# Fitting a nanobody to a helical, acidic face of KstR2, one substitution at a time

The target is the HTH-type transcriptional repressor KstR2 from Pirellulaceae, and the sequence below may be only one domain of it. The binder is a nanobody.

The site poses a mixed chemical problem. Most of it is helical surface, rich in acids: Asp69, Glu75, Glu76, Glu79 and Glu127. Between them lie greasy or flat patches (Val67, Leu71, Val128, Trp135), small glycines (Gly68, Gly72) and uncharged polar residues (Gln130, Thr131, Gln134). A binder has to cover the greasy parts without burying the acids unsatisfied or setting its own negative charge against them.

Structures and binding effects here are all computed, not measured, and may be mistaken.

Target sequence: MAPTPPSQSPETNTRILDAVMQLILQGGLPAVTLSAVCRQAGISKGGLMHHFPSKESLVEAFLQRSVGDYLGAVEEVAERHEEGTGQRAKAILELFLGQSETGDCDDCAAVMVALLQGGGDEASVDEVTQTLFQWMRGDGLSAELAELIVVTLDGIWLQSLIATADTIAARKQRIQNKLNQFIDREFSMNHRRTPSSKGQV

Starting nanobody: QVQLVESGGGLVQAGGSLRLSCVVSGSTFDTLWNGWYRQAPGKQRELVAAIIGDGYTLYVDSVKGRFTISKDNAKKTVYLQMNSLKPEDTADYFCNLVGYSSESGNVWGQGTQVTVSS

Predicted starting complex, target first:
């Protein structure tokens, strides 16, 4: 059924959280005020307060959306790779290091700024890291390479706030190429070593 | 060891509803990711909906507004409520759990078939 729209439109929530993102990019976490979000999103204060009664709830909702959208995108991209090839690791590299024609780096930058300025819960960052790690491990990637990928993503994420766009783009390309080589080599060697012996306790 | 058992699939007419259940057995229900995926014949498995930790839910565009994912920690169960079903929702549906420990790291169920007739 295409029911009557709910009392709170998904498009309205998208506009609100996009406004939070833009305000963080423009002036950091201090720029996120209920009044500023209302102006940026074109929503009344009463309408905003009904959904998001505080700055903290706005920032948390933005962070949760950003995390969820990123993890969902990893799964979508992984569907384009053949299973048994390190598909989630490849998807993670494609999304984080690959070239983008849209502002997907804006979400990453706003999230980093919000977290550095004390927004959100540190446990949320750890949950994302562990999910990515466990996904890559579940695909058969070694723990060592999975850790290398995670630490590399963190490093590039931090550098994107301070280095020039051209410098970061070139660095991302070189690192993506090298890490993809490591993934491919690992799966050509390790994936073919399916043990035929009985398991050990 | 952690095991997942899906149930609730079956045959339903277009416009109908089904609720899938995924019961988690084993020593823990510490989860980072609880996902429902589906695979139609001849297609790759695709994400349908997920819960990250205990909070954020996400849905692919084709099911937004029609499907709702939820979980009950006390019953160690993840649900997918599927409303306004369409023939294109026909697929095998799989539950996935990603947890904190090596025992519950990345676990899949065996699937439950959903068929939506026109």
């Amino acid at each position: 059924m295409a029911p009557t729209p709910p009392s709170q439109s998904p498009e309205t929530n998208t506009r609100i959280l996009d406004a939070v993102m833009q305000l963080i990019l423009q002036g950091g976490l201090p720029a996120v005020t209920l009044s500023a979000v209302c102006r940026q999103a074109g929503i009344s204060k009463g309408g905003l307060m009904h959904h998001f009664p505080s700055k903290e709830s706005l920032v948390e909702a933005f962070l949760q959306r950003s995390v969820g959208d990123y993890l969902g995108a990893v799964e979508e991209v992984a569907e384009r790779h053949e299973e048994g090839t390190g598909q989630r690791a490849k998807a993670i590299l494609e999304l984080f290091l690959g070239q983008s024609e849209t502002g997907d780096c804006d979400d990453c930058a706003a999230v980093m700024v919000a977290l550095l300025q004390g927004g959100g819960d540190e446990a949320s960052v750890d949950e994302v890291t562990q999910t990515l790690f466990q996904w890559m491990r579940g695909d058969g990637l070694s723990a060592e390479l999975a850790e290398l990928i995670v630490v590399t993503l963190d490093g590039i994420w931090l550098q994107s706030l301070i280095a020039t766009a051209d410098t970061i783009a070139a660095r991302k390309q070189r690192i993506q190429n090298k890490l993809n080589q490591f993934i491919d080599r690992e799966f050509s060697m390790n994936h073919r070593r399916t043990p035929s012996s009985k398991g050990q306790v | 060891q952690v095991q997942l058992v899906e149930s609730g699939g079956g045959l339903v007419q277009a416009g109908g509803s089904l609720r899938l259940s995924c019961v988690v057995s084993g020593s823990t229900f510490d989860t980072l990711w609880n996902g429902w995926y589906r695979q139609a014949p001849g297609k790759q498995r695709e994400l349908v909906a997920a819960i990250i930790g205990d909070g954020y839910t996400l849905y692919v565009d084709s099911v937004k507004g029609r499907f709702t994912i939820s979980k009950d920690n006390a019953k160690k169960t993840v649900y997918l409520q599927m409303n306004s079903l369409k023939p294109e929702d026909t697929a095998d549906y799989f539950c996935n759990l990603v947890g904190y420990s090596s025992e519950s790291g990345n676990v899949w169920g065996q699937g439950t078939q959903v068929t939506v007739s026109s």

Numbering simply counts along each chain as shown, not by an antibody scheme. Each variant is built on the current lead, the best design so far, and replaces it only if predicted to bind better.

## 1. Leucine 58 to tyrosine

Leu58 sits in CDR2 of the starting nanobody, where it packs against the target's Gly68 and nothing else. The substitution swaps a mid-sized greasy side chain for a larger aromatic one with a hydroxyl.

With leucine 58 to tyrosine, the predicted affinity of the binder for the target rises sharply, and the variant becomes the current lead. Tyr58 now lies against target Asp69 and Gly72 and hydrogen-bonds to Glu76, while the binder's Val60 also reaches Glu76. Tyrosine probably suits this spot because it offers both a flat surface and a polar group beside an acid.

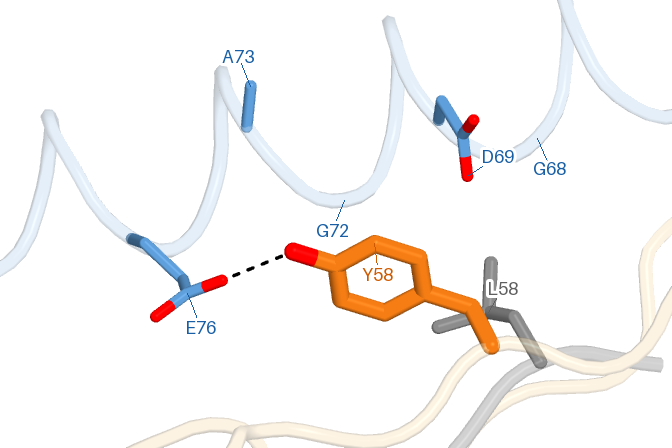
Close-up of leucine 58 to tyrosine, with the old side chain in gray, the new one in orange and target residues Gly68, Asp69, Gly72, Ala73 and Glu76 in blue. These views use one predicted model apiece and draw its polar contacts as dashes; the description keeps to bonds found in a majority of the models.

## 2. Glycine 99 to asparagine

Gly99 is in CDR3 and only grazes the target's Gln134. Asparagine gives this position a polar side chain where there was none.

It seems that glycine 99 to asparagine, when placed in the current lead, is favorable to binding, by a plain margin in the prediction. This variant is carried forward. Asn99 itself still makes only marginal contact with Gln134, but the backbone of the binder's Ser101 gains a hydrogen bond to that residue. The benefit may therefore come through the loop rather than from the new side chain, though the contacts don't settle it.

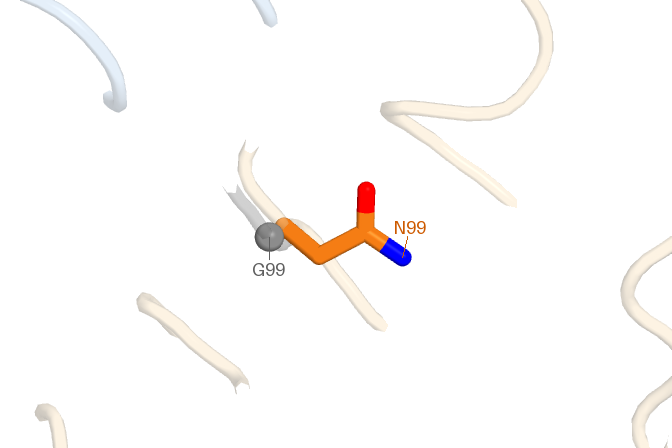
Close-up of glycine 99 to asparagine, with no target residue near enough to be drawn.

## 3. Glycine 105 to leucine

Gly105 is further along CDR3, again just brushing target Gln134. Leucine adds a bulky, greasy side chain.

Adding glycine 105 to leucine to the binder should make binding weaker, according to the prediction, so the current lead is unchanged. Leu105 does pack on Gln134, but Ser101 loses its backbone hydrogen bond to the same residue, and Ile52 no longer packs on Leu71. One plausible reading is that a greasy side chain gains little from a polar partner like Gln134.

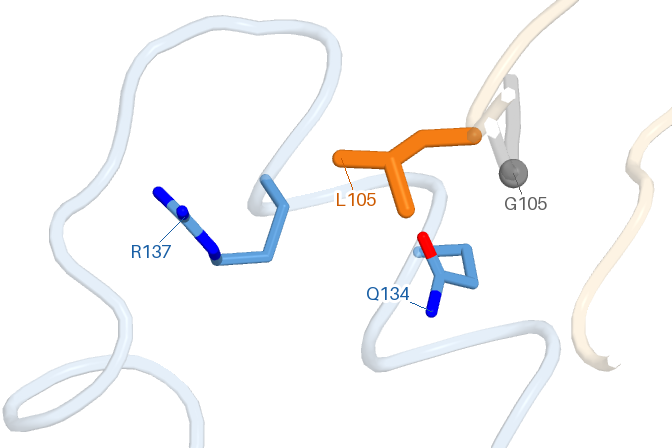
Close-up of glycine 105 to leucine, with target residues Gln134 and Arg137 drawn.

## 4. Leucine 32 to glycine

In the current lead, Leu32 of CDR1 packs on the target's Glu127 and Gln130. Glycine removes the side chain altogether.

If the binder takes on leucine 32 to glycine, its engagement with the target will likely be badly impaired, and the lead stays put. Gly32 has no lasting contact with the target. Three hydrogen bonds elsewhere also vanish from the model: those from the side chains of Gln44 and Asn106 to the target's backbone, and the one from the backbone of Ser101 to Gln134. Losing the bulk at position 32 probably leaves a gap that nothing else fills.

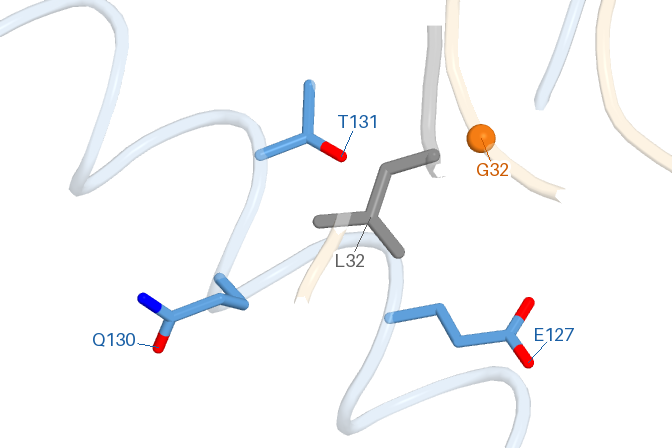
Close-up of leucine 32 to glycine, with target residues Glu127, Gln130 and Thr131 drawn.

## 5. Tyrosine 56 to isoleucine

Tyr56, in CDR2, packs on target Gln64, Arg65 and Gly68 and hydrogen-bonds to Asp69. Isoleucine stays greasy but gives up the ring and the hydroxyl.

Introducing tyrosine 56 to isoleucine into the binder lowers its predicted affinity for the target, so the current lead holds. Ile56 keeps Gln64 and picks up Val67, but the contacts with Arg65 and Gly68 and the hydrogen bond to Asp69 are gone. The smaller, nonpolar side chain probably can't replace what tyrosine does among these polar neighbors.

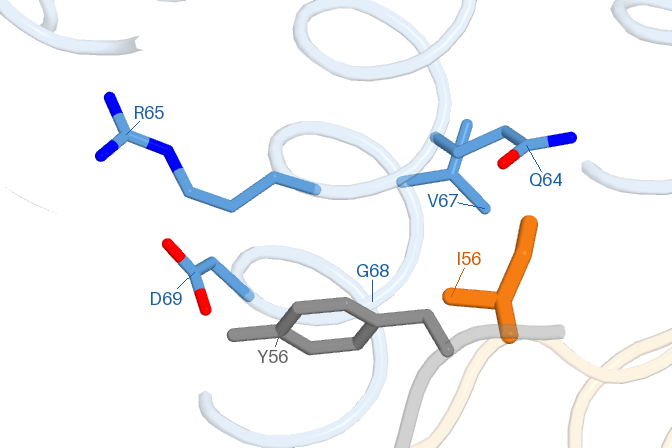
Close-up of tyrosine 56 to isoleucine, with target residues Gln64, Arg65, Val67, Gly68 and Asp69 drawn.

## 6. Isoleucine 52 to glutamate

Ile52 is also in CDR2, packing on target Gly68 and Leu71. Glutamate puts a negative charge in that greasy contact.

Isoleucine 52 to glutamate may render the binder, relative to the current lead, far less potent at binding the target, so it is not kept. The prediction doesn't settle on a reliable placement for this variant, which leaves no new contacts to interpret. A likely cause is the cost of pressing a charged group against Leu71.

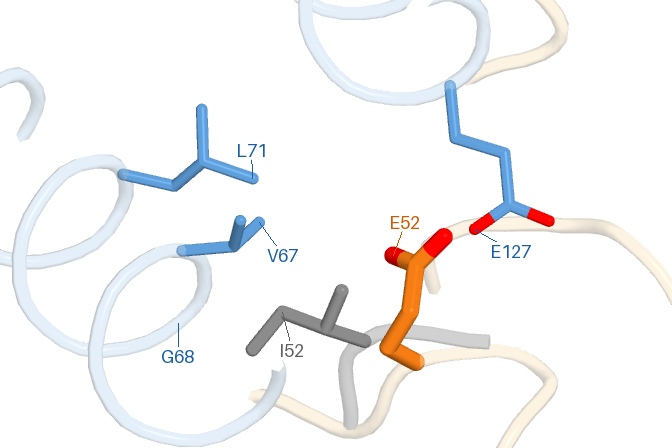
Isoleucine 52 to glutamate, laid onto the earlier design's pose, with target residues Val67, Gly68, Leu71 and Glu127 drawn.

## 7. Valine 98 to glutamine

Val98, at the start of CDR3, packs on target Gln134. Glutamine is longer and polar.

With valine 98 to glutamine, the predicted affinity of the binder for the target falls steeply, and the lead remains as it was. Here too the modelled complex is too uncertain to read contacts from. Perhaps the position needs something compact and nonpolar, but the model offers no direct evidence for that.

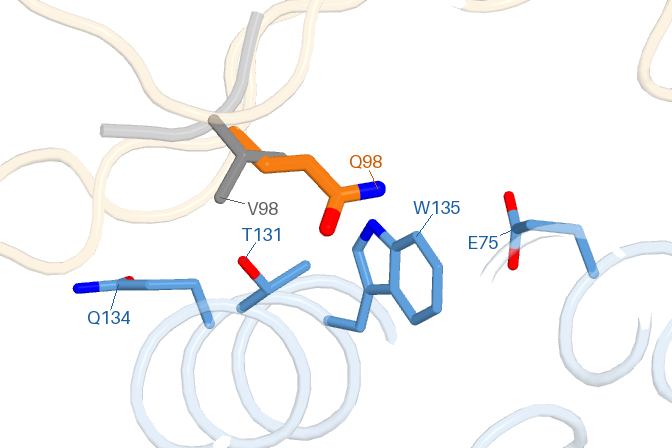
Valine 98 to glutamine, laid onto the earlier design's pose, with target residues Glu75, Thr131, Gln134 and Trp135 drawn.

## 8. Tyrosine 58 to tryptophan

Back to position 58, where the lead's Tyr58 packs on target Asp69, Gly72 and Glu76 and hydrogen-bonds to Glu76. Tryptophan keeps the aromatic character but is bulkier.

It seems that tyrosine 58 to tryptophan, when placed in the current lead, is unfavorable to binding in the prediction, and the lead stands. Trp58 still packs on Gly72 and Glu76, but it loses Asp69 and the hydrogen bond, and Val60 lets go of Glu76. Aromatic surface alone is apparently not enough here; tyrosine's size and hydroxyl seem the better match.

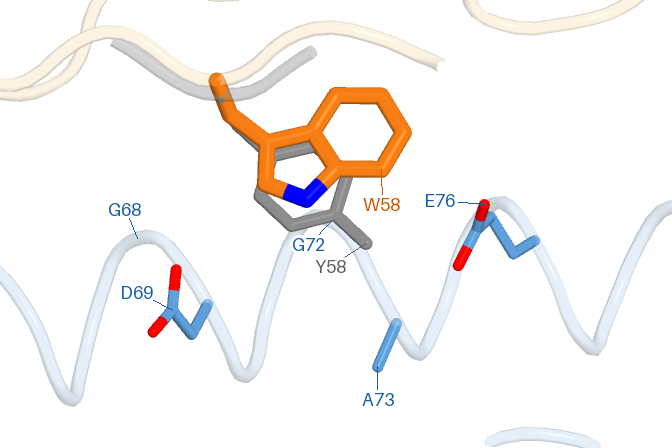
Close-up of tyrosine 58 to tryptophan, with target residues Gly68, Asp69, Gly72, Ala73 and Glu76 drawn.

## 9. Tyrosine 100 to phenylalanine

Tyr100, in CDR3, packs on target Gln130. Phenylalanine differs only by lacking the hydroxyl.

Adding tyrosine 100 to phenylalanine to the binder should make binding no different, as far as the prediction can tell, and the current lead is retained. Phe100 still packs on Gln130 and adds Glu127, while the Ser101 backbone hydrogen bond to Gln134 disappears. The ring probably does most of the work in this context.

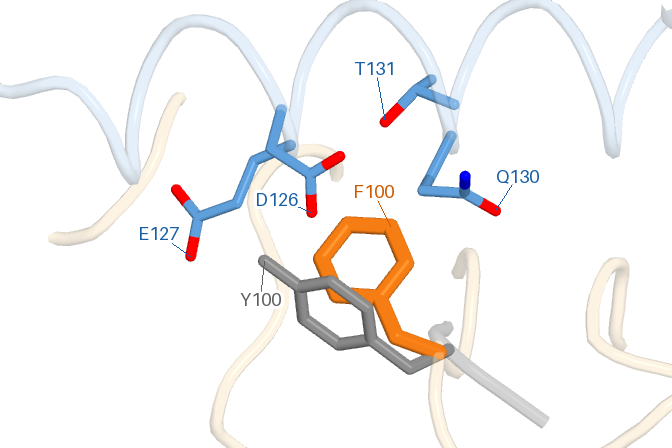
Close-up of tyrosine 100 to phenylalanine, with target residues Asp126, Glu127, Gln130 and Thr131 drawn.

## 10. Leucine 32 to glutamate

Leu32 in the lead still packs on target Glu127 and Gln130. Glutamate has comparable bulk but carries a negative charge.

If the binder takes on leucine 32 to glutamate, its engagement with the target will likely be severely impaired, so the lead doesn't change. No dependable pose emerges. Repulsion from the acidic Glu127 is a reasonable suspect.

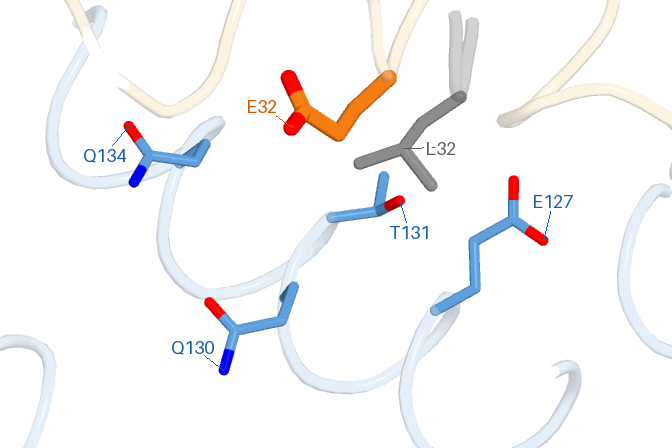
Close-up of leucine 32 to glutamate, with target residues Glu127, Gln130, Thr131 and Gln134 drawn.

## 11. Tyrosine 58 to threonine

Tyr58 packs on target Asp69, Gly72 and Glu76, with its hydrogen bond to Glu76. Threonine keeps a hydroxyl but loses the ring and the reach.

Introducing tyrosine 58 to threonine into the binder sharply lowers its predicted affinity for the target, and the lead is kept. Thr58 merely skims Gly68 and Asp69, and Val60 loses Glu76. New CDR3 contacts, including Val98 with Thr131, don't make up for it. The side chain is probably too short.

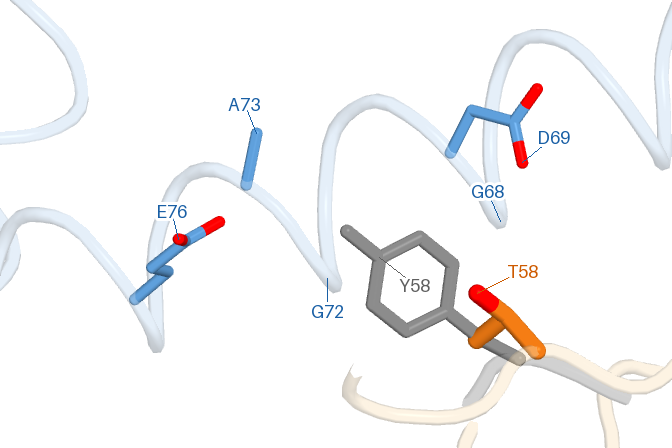
Close-up of tyrosine 58 to threonine, with target residues Gly68, Asp69, Gly72, Ala73 and Glu76 drawn.

## 12. Tyrosine 56 to aspartate

Tyr56 packs on target Gln64, Arg65 and Gly68 and hydrogen-bonds to Asp69. Aspartate is small and negatively charged.

Tyrosine 56 to aspartate may render the binder, relative to the current lead, much less potent at binding the target, so it is set aside. The model can't place this variant with confidence. Arg65 might have welcomed an acid, but Asp69 would likely repel it, and the aromatic surface is lost as well.

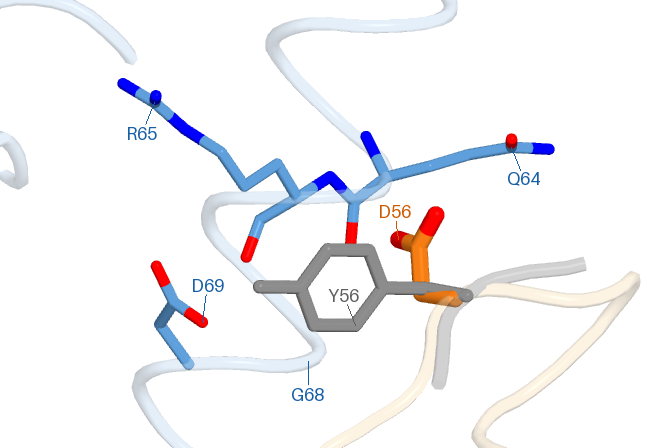
Tyrosine 56 to aspartate, laid onto the earlier design's pose, with target residues Gln64, Arg65, Gly68 and Asp69 drawn.

## 13. Asparagine 106 to isoleucine

Asn106 sits late in CDR3, its side chain hydrogen-bonded to the backbone of target Gln134. Isoleucine gives up that bond for a greasy surface.

With asparagine 106 to isoleucine, the predicted affinity of the binder for the target rises by a plain margin, and this variant becomes the current lead. Ile106 packs on Trp135. Leu32 shifts from Gln130 to Leu71 and Val128, and Trp33 gains Gly72. Greasy packing against a tryptophan probably outweighs the lost hydrogen bond.

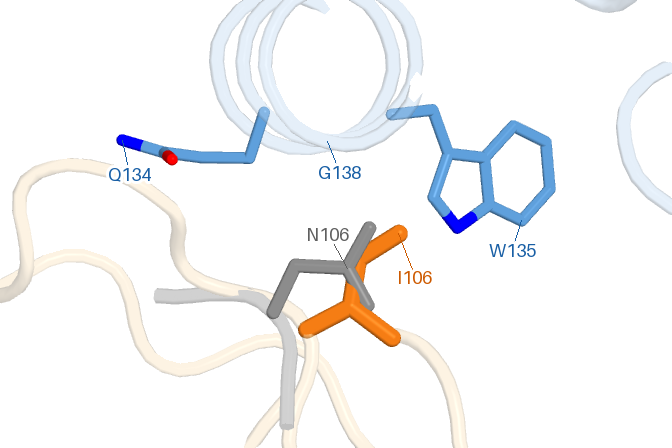
Close-up of asparagine 106 to isoleucine, with target residues Gln134, Trp135 and Gly138 drawn.

## 14. Tyrosine 58 to proline

In the new lead, Tyr58 packs on target Asp69 and Gly72 and hydrogen-bonds to Glu76. Proline is compact, rigid and nonpolar.

It seems that tyrosine 58 to proline, when placed in the current lead, is strongly unfavorable to binding in the prediction, and the lead stays. Pro58 has only a glancing contact with Gly68, and Val60 again loses Glu76. The likely problem is lost reach and polarity.

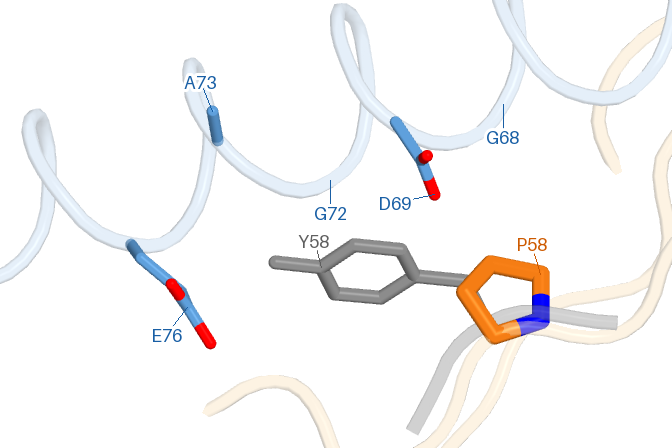
Close-up of tyrosine 58 to proline, with target residues Gly68, Asp69, Gly72, Ala73 and Glu76 drawn.

## 15. Tyrosine 58 to arginine

The same Tyr58 contacts are at stake, but arginine brings a long, positively charged side chain to an acidic neighborhood.

Adding tyrosine 58 to arginine to the binder should make binding much weaker, the prediction says, so the lead is untouched. Yet Arg58 still packs on Asp69 and Gly72 and forms salt bridges with Asp69 and Glu76. Only Val60's contact with Glu76 is lost. These contacts don't explain the size of the drop; complementary charge on its own evidently doesn't guarantee a better prediction.

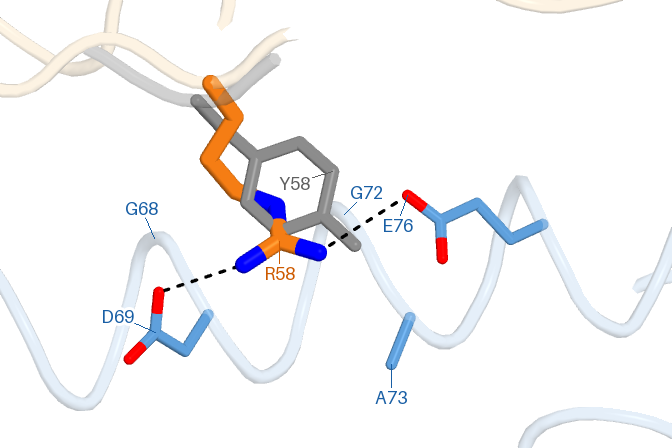
Close-up of tyrosine 58 to arginine, with target residues Gly68, Asp69, Gly72, Ala73 and Glu76 drawn.

## 16. Tyrosine 56 to serine

Tyr56 now packs on target Gln64, Arg65, Gly68 and Asp69, and hydrogen-bonds to Asp69. Serine keeps a hydroxyl on a much smaller side chain.

If the binder takes on tyrosine 56 to serine, its engagement with the target will likely be heavily impaired, and the lead is retained. Ser56 finds no stable partner, the whole pose shifts, and Leu32 and Trp33 lose contacts in CDR1. A hydroxyl without the ring behind it is probably too little to hold this edge.

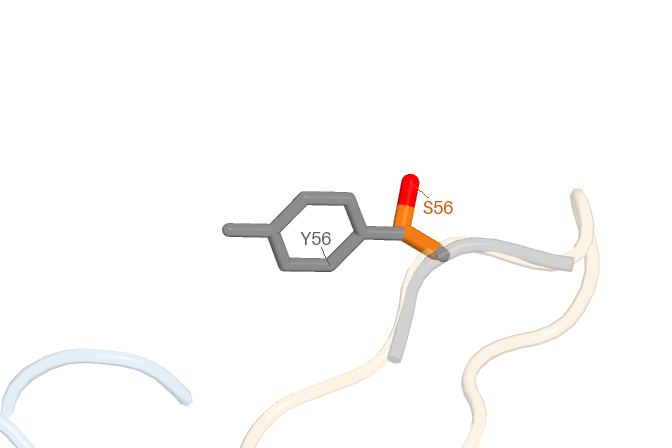
Tyrosine 56 to serine, with the old binder laid onto the new pose and no target residue near enough to be drawn.

## 17. Serine 102 to isoleucine

Ser102, in CDR3, hydrogen-bonds to target Gln134 through its backbone, not its side chain. Isoleucine is larger and greasy.

Introducing serine 102 to isoleucine into the binder keeps its predicted affinity for the target about the same, so the lead isn't replaced. Ile102 drops the hydrogen bond and only skirts Gln134. The position seems tolerant, probably because its side chain does little at the interface.

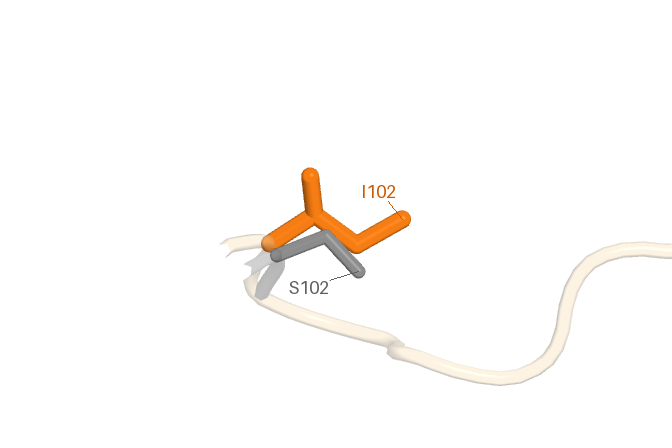
Close-up of serine 102 to isoleucine, with no target residue near enough to be drawn.

## 18. Serine 102 to glycine

Ser102 again starts with its backbone hydrogen bond to Gln134, and glycine now removes the side chain.

Serine 102 to glycine may render the binder, relative to the current lead, about equally potent at binding the target, and the lead is kept. Gly102 shows no lasting contact, and the binder's Asp54 drifts near target Glu60, a like-charge pairing. That fits a side chain with little influence on binding.

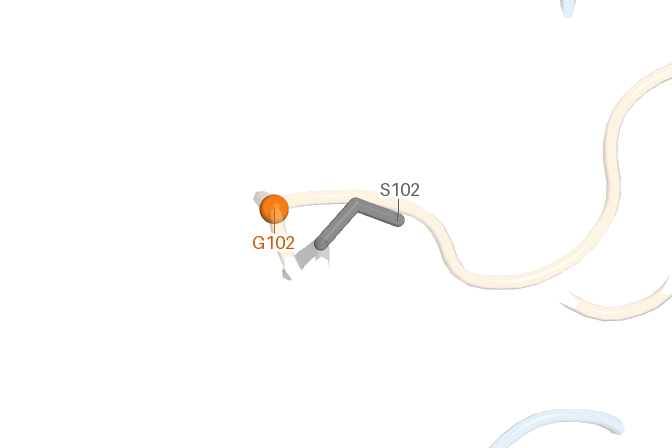
Close-up of serine 102 to glycine, with no target residue near enough to be drawn.

## What this target wants from a binder

The best design overall combines leucine 58 to tyrosine, glycine 99 to asparagine and asparagine 106 to isoleucine. It is predicted to bind far better than the starting nanobody.

Final nanobody: QVQLVESGGGLVQAGGSLRLSCVVSGSTFDTLWNGWYRQAPGKQRELVAAIIGDGYTYYVDSVKGRFTISKDNAKKTVYLQMNSLKPEDTADYFCNLVNYSSESGIVWGQGTQVTVSS

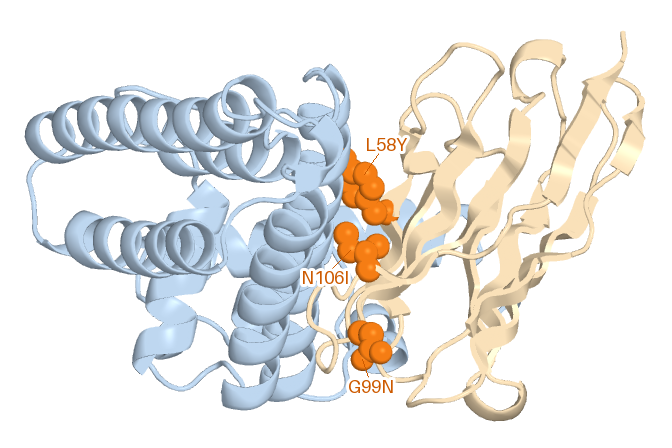
The whole final complex, with the target in pale blue, the binder in pale orange and the side chains that differ from the start as orange spheres.

The predictions favor tyrosine at both 56 and 58 in CDR2. At 58, leucine, tryptophan, threonine, proline and arginine all come out behind it; at 56, so do isoleucine, aspartate and serine. A ring with a hydroxyl appears to suit the strip from Gln64 to Glu76, where neither grease, charge nor a small hydroxyl suffices alone.

Greasy side chains are favored at 32 and 52, facing Leu71 and its surroundings; glutamate is predicted to be very costly at either position, and so is glycine at 32. Valine is preferred to glutamine at 98. At 106, isoleucine against Trp135 is predicted to beat asparagine.

Elsewhere in CDR3, asparagine is favored over glycine at 99, for reasons the contacts leave open, and glycine over leucine at 105. An aromatic ring serves at 100, with or without its hydroxyl, though that comparison predates isoleucine 106. Position 102 looks permissive.

So the advice the predictions support is to place tyrosines beside the acids, keep greasy side chains over Leu71 and Trp135, and avoid adding negative charge or trimming the side chains that fill the interface. Positive charge near Asp69 and Glu76 looks tempting, but arginine 58 is a reason for caution.